Side-chain fit between a nanobody and a PilZ domain-containing protein

An exposed β-sheet poses a mixed chemical problem: a binder must cover its nonpolar side chains while leaving nearby charges and backbone groups with partners or access to water. The target here, a PilZ domain-containing protein from Oxalobacteraceae, presents strands on which valine and methionine lie among polar residues, beside a proline-containing loop.

Target sequence: MLVDQRSGARKIVRSKAVVVMDGLPPAQGRTLDISATGLSLTFDHKLGTGDIGMVSFELFVEGKAQVLTCRSRVNYCIFSGDHFKIGFQFMNPDMATMATINKFLR

Starting nanobody sequence: QLQLVESGGGLVQAGGSLRLSCTASGSTFAMGWFRQGPGKEREFVAYIFWHFGLAYYADSVKGRFTISRDNAKNTLYLQMNSLKSEDTAVYYCAAKRSISDDDDVWGKGTRVTVSS

Modelled complex:
């Protein structure tokens, strides 16, 4: 089986996040990793692949905490014991948001 | 310590409108409205990320309720239109001070009664 040669750089990030899915109350998650295209986190509730919502999370960039909020689509939701691992794909983040993420990834 | 003070509740006829307000004593990351009807569990109504300004709604209120904020007054609003008897509840303002806080801050609530 061929390995996906397009896997992007991922950086471990451990912080709290707030997830707001359409029609659902806001809920907390904990980040796992981030790339230029998305964010994964642990979450107590099942989400559907393709669901769209907003994910807010914190990055430390250039010695300062910065809170980012990105419209995101659920790529996967995997049950893992007593919680879910959720992968989000960012949807059209603005230039300032992408610049901050790229600085964090360097 | 962040404090939240709701106002604007009252008695209104079905089909009518009402506007709730919630004034925060300081800065918040996000704020929202929740409600608890007679004999029911508290439920989500609407939520807004304070500085980003985007709003999210429960399915039961979409198209009828509008959440908004006034940064200068640290005040959250809920405009409720086309009210139904099932909207009868105590409405609570809630705020998250920062993204890392475990506990939300809650107001004492304001009662809305929708009569037929």

Every verdict on binding, like every structure, comes from computation rather than measurement. Residues are numbered sequentially along each chain, without an antibody numbering scheme. Each trial is compared with the working design, the best variant up to that point.

(1) Changing binder aspartate 101 to glutamate is thought to leave the nanobody less able to bind. Asp101 forms a backbone hydrogen bond with target Gln28, whereas the variant cannot be placed reliably. Since the charge is retained, side-chain length may matter, although the backbone contact does not explain why.

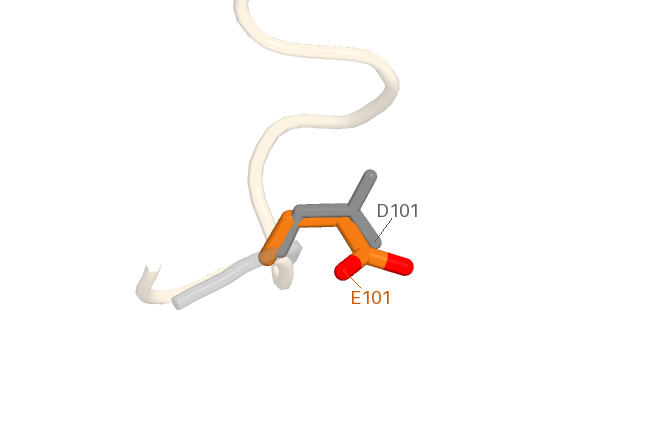
Aspartate 101 to glutamate, with the old side chain gray and the new one orange; target residues, blue in other close-ups, are too distant to be drawn. In every panel, a dashed line is a polar contact in that particular model; the description keeps to bonds found in a majority of the models.

(2) There is reason to expect that mutating binder phenylalanine 29 to leucine weakens binding. Phe29 rests against target Val18, Ser56 and Val67. No dependable arrangement emerges with leucine, which is also hydrophobic but may lack the breadth to span these strand residues.

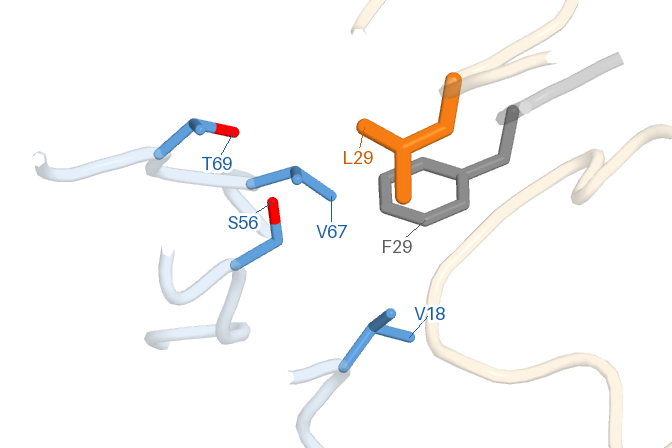
Phenylalanine 29 to leucine, with target Val18, Ser56, Val67 and Thr69.

(3) Predicted affinity decreases on changing binder tyrosine 47 to tryptophan. Tyr47 contacts target Val20 and Pro26, bridging strand and loop. The larger indole may fit this junction poorly, though the variant's geometry is uncertain.

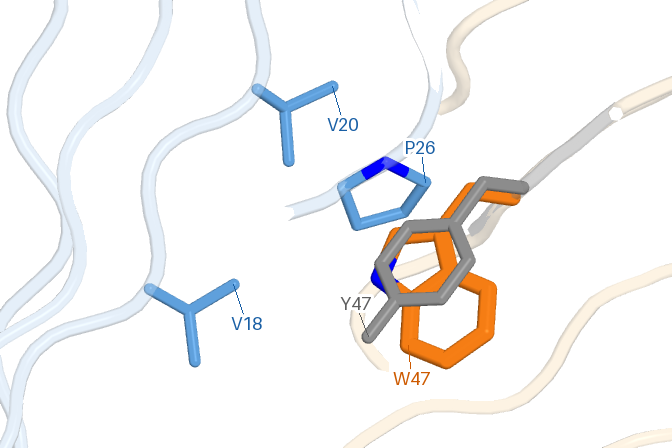
Tyrosine 47 to tryptophan, with target Val18, Val20 and Pro26.

(4) Mutating binder aspartate 101 to lysine presumably makes binding inferior to that of the working design. The backbone hydrogen bond to target Gln28 cannot be assessed without a reliable model. Because both retaining and reversing the charge fare worse, the short aspartate may help to shape its own loop.

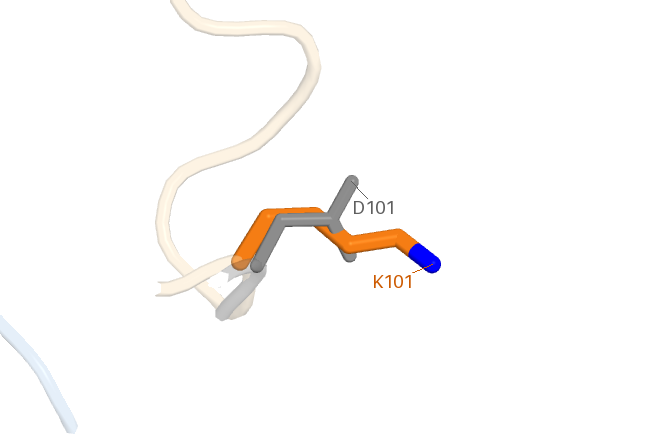
Aspartate 101 to lysine, with no target residue near enough to be drawn.

(5) With tyrosine 47 changed to methionine, the binder is predicted to be impaired in binding. Whether methionine replaces the ring's contacts with target Val20 and Pro26 is unresolved. Together with the tryptophan result, this suggests that the junction needs a particular shape as well as nonpolar surface.

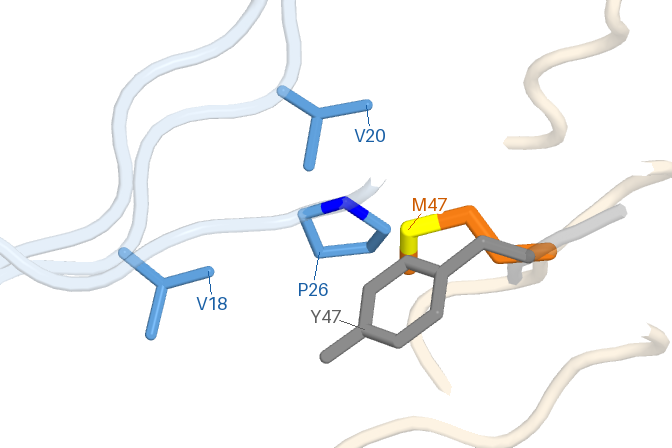
Tyrosine 47 to methionine, with target Val18, Val20 and Pro26.

(6) Against the working design, binder lysine 96 to threonine gives weaker computed binding. Lys96 lies against target Val18, probably through its methylene groups. Threonine may be too short to reach, but its placement is not established.

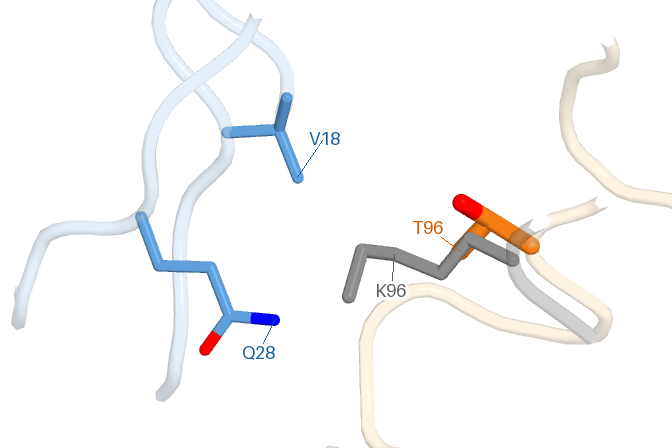
Lysine 96 to threonine, with target Val18 and Gln28.

(7) Changing binder isoleucine 99 to glycine is expected to leave the nanobody less able to bind. Ile99, in the third hypervariable loop, covers target Ser56, Phe57, Glu58 and Val67. Glycine removes that side chain and frees the backbone, either of which could explain the absence of a well-defined complex.

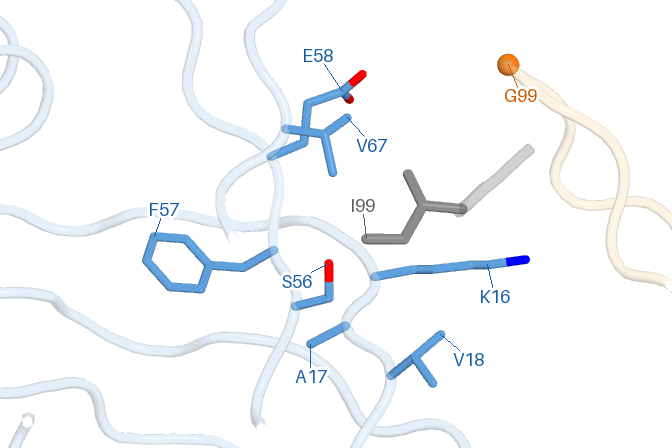
Isoleucine 99 to glycine, superimposed on the earlier design's pose, with target residues including Ser56, Phe57, Glu58 and Val67.

(8) There is reason to expect that mutating binder tyrosine 56 to threonine strengthens binding. Tyr56 contacts target Val20 and Met54; threonine keeps the former, gives up the latter and hydrogen-bonds to the backbone of target Gly23. Binder Lys62 meanwhile loses its salt bridge to target Asp22. A compact polar residue beside the target loop apparently outweighs these losses, and Thr56 enters the working design.

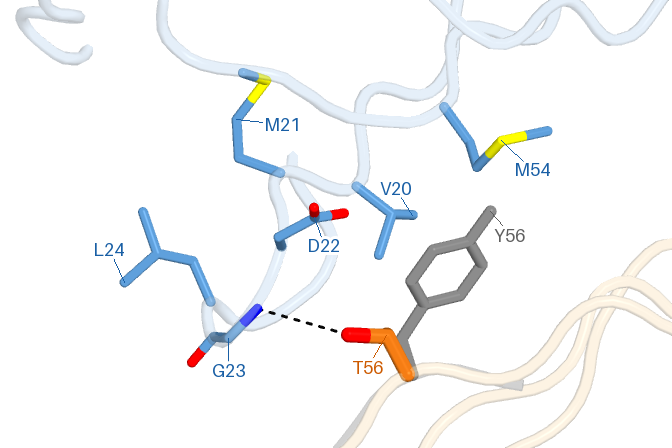
Tyrosine 56 to threonine, with target Val20, Met21, Asp22, Gly23, Leu24 and Met54.

(9) Predicted affinity increases greatly on changing binder leucine 54 to serine. Both residues contact target Met54, and binder Thr56 now also meets target Asp22. The smaller side chain may let this segment settle against the target, although the contacts alone hardly explain so large a gain. Ser54 is carried forward.

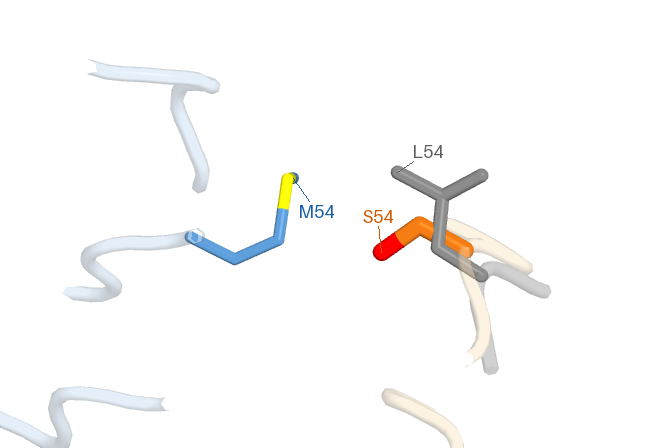
Leucine 54 to serine, with target Met54.

(10) Mutating binder serine 100 to tryptophan is predicted to make binding far inferior. Tryptophan keeps the backbone hydrogen bond to target Lys16, adds packing against target Lys16 and Glu58, and hydrogen-bonds to the latter. However, binder Ile99 loses contact with target Ser56. New contacts with flexible, charged residues may be poor compensation for disturbed packing on the sheet.

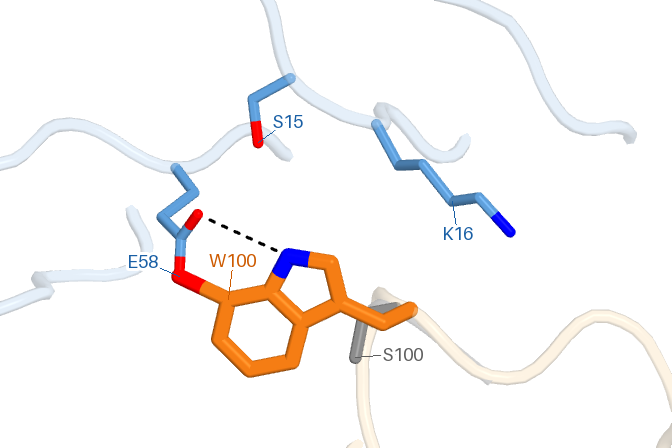
Serine 100 to tryptophan, with target Ser15, Lys16 and Glu58.

(11) With isoleucine 99 changed to tyrosine, the binder is severely impaired in modelled binding. In the working design, Ile99 touches target Ser56, Phe57 and Val67. Tyrosine yields no trustworthy complex, perhaps because a long, flat ring cannot occupy a space suited to a branched aliphatic group.

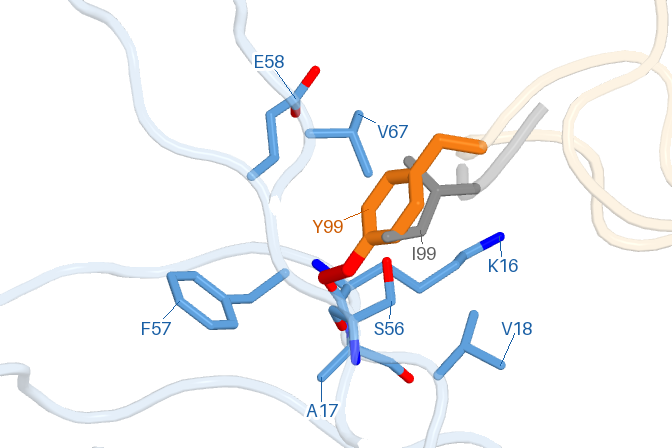
Isoleucine 99 to tyrosine, with target residues including Ser56, Phe57 and Val67.

(12) Relative to the working design, binder phenylalanine 49 to arginine gives far weaker predicted binding. Phe49 lies centrally, over target Val18, Val20, Met54, Ser56 and Thr69. The variant's position is uncertain, but burying a charge on this largely nonpolar patch is probably costly.

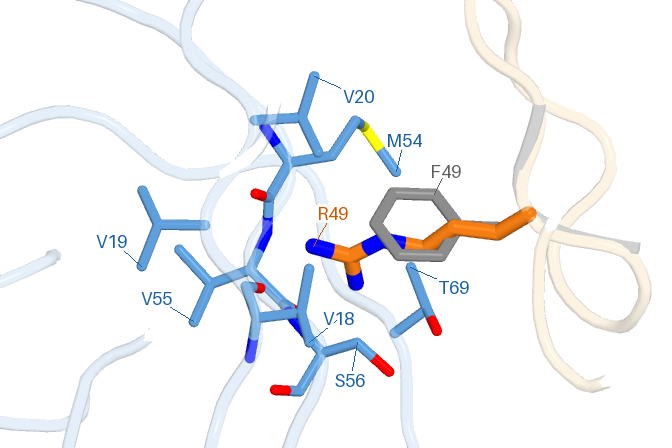
Phenylalanine 49 to arginine, superimposed on the earlier design's pose, with target residues including Val18, Val20 and Met54.

(13) Changing binder isoleucine 99 to serine is thought to leave the nanobody much less able to bind. No convincing arrangement replaces the packing against target Ser56, Phe57 and Val67. Like glycine, serine probably supplies too little nonpolar surface.

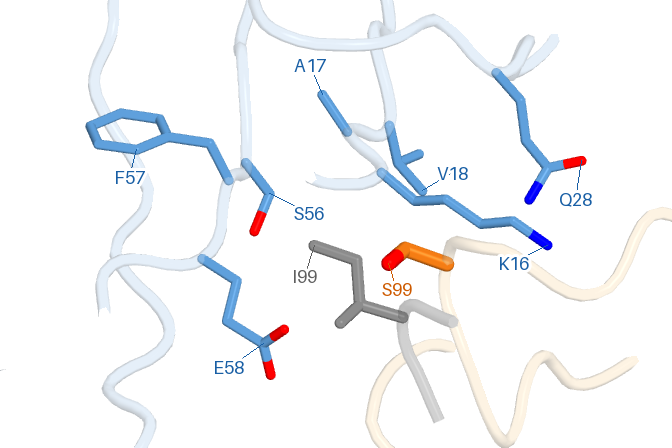
Isoleucine 99 to serine, superimposed on the earlier design's pose, with target residues including Lys16, Ser56 and Phe57.

(14) Mutating binder histidine 51 to asparagine is expected to make binding neither appreciably stronger nor weaker. Neither residue has a persistent contact with the target, which may explain the tolerance. Binder Ile99 regains contact with target Glu58 without evident benefit, and the working design retains His51.

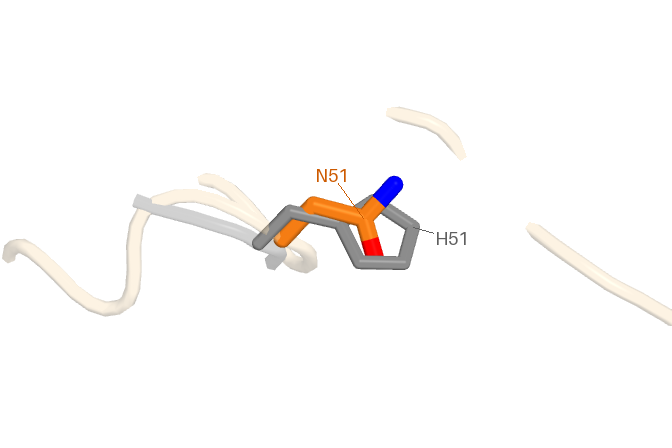
Histidine 51 to asparagine, with no target residue near enough to be drawn.

(15) Computed affinity falls sharply on changing binder phenylalanine 49 to asparagine. The ring covering target Val18, Val20 and Met54 is removed, and no reliable complex results. Since a neutral amide, like arginine, fares badly, lost hydrophobic coverage is the likely common cause.

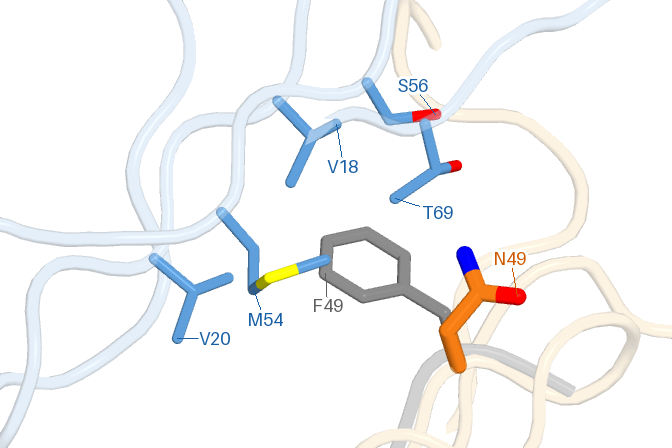
Phenylalanine 49 to asparagine, superimposed on the earlier design's pose, with target Val18, Val20, Met54, Ser56 and Thr69.

(16) Mutating binder isoleucine 99 to asparagine presumably makes binding inferior to that of the working design. Asparagine retains contact with target Val67 and hydrogen-bonds to target Ser56 and the Lys16 backbone, but loses the packing against Ser56 and Phe57. These bonds may only partly repay the cost of desolvating an amide and giving up isoleucine's fit.

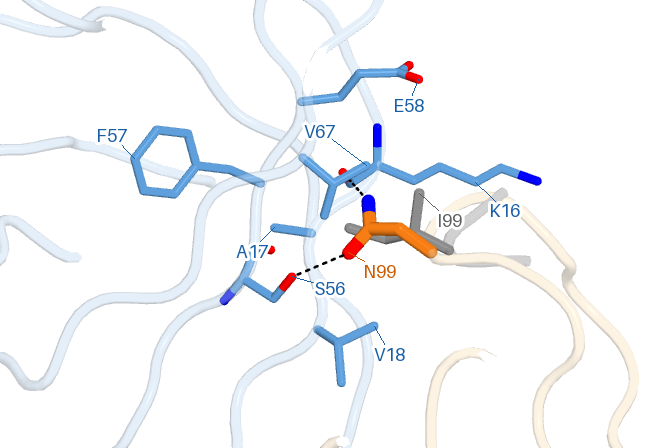
Isoleucine 99 to asparagine, with target residues including Lys16, Ser56, Phe57 and Val67.

(17) With phenylalanine 52 changed to threonine, the binder is improved in predicted binding. Phe52 lies against target Met54 and Thr69, whereas threonine only grazes Thr69. Reduced contact does not explain the gain, though a smaller residue might relieve crowding near binder Phe49. Thr52 joins the working design.

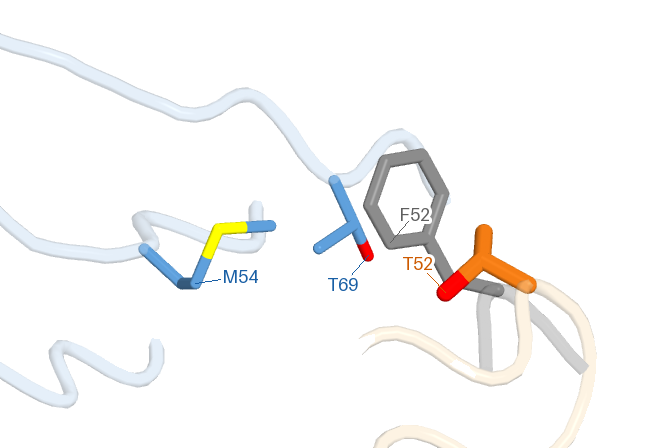
Phenylalanine 52 to threonine, with target Met54 and Thr69.

The best design overall combines tyrosine 56 to threonine, leucine 54 to serine and phenylalanine 52 to threonine. It is predicted to bind far better than the starting nanobody, and its interface is modelled with confidence.

Final sequence: QLQLVESGGGLVQAGGSLRLSCTASGSTFAMGWFRQGPGKEREFVAYIFWHTGSATYADSVKGRFTISRDNAKNTLYLQMNSLKSEDTAVYYCAAKRSISDDDDVWGKGTRVTVSS

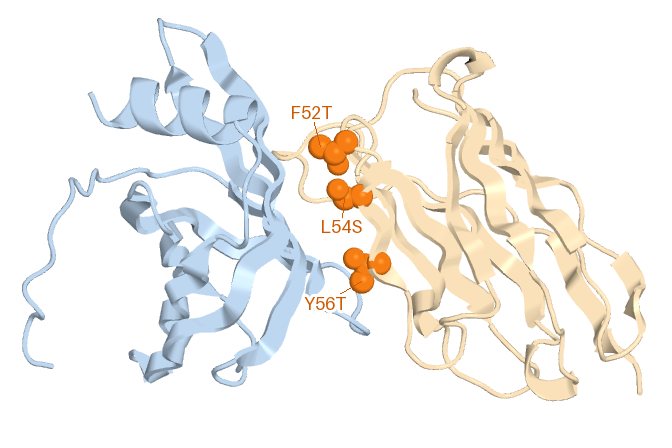
The whole final complex, with the target pale blue, the binder pale orange and the side chains that differ from the start as orange spheres.

The predictions favor a binder that covers the target's strands with closely fitted, largely nonpolar side chains. Binder Phe49 occupies the patch around target Val18, Val20 and Met54, while binder Phe29 and Ile99 cover target Ser56 and Val67. Binder Tyr47 bridges target Val20 and Pro26, and the long chain of binder Lys96 reaches target Val18. Binder Phe34 and Phe44 meet the target loop, although neither is tested by mutation.

Polar contacts border this core. Binder Tyr57, Ser100 and Asp101 form backbone hydrogen bonds with target Gly23, Lys16 and Gln28, respectively, and binder Asp102 forms a salt bridge with target Lys16. At binder positions 52, 54 and 56, small hydroxyl-bearing residues are favored over the original bulky ones, even where contacts are lost.

In the binder, the predictions argue against polar replacements for Phe49, exchanging Ile99 for a tiny, polar or aromatic residue, and enlarging Ser100 or Asp101. They also disfavor shortening Lys96 and treating other hydrophobic residues as equivalents of Phe29 or Tyr47. On this surface, the fit of a side chain appears to matter more than how much of the target it touches.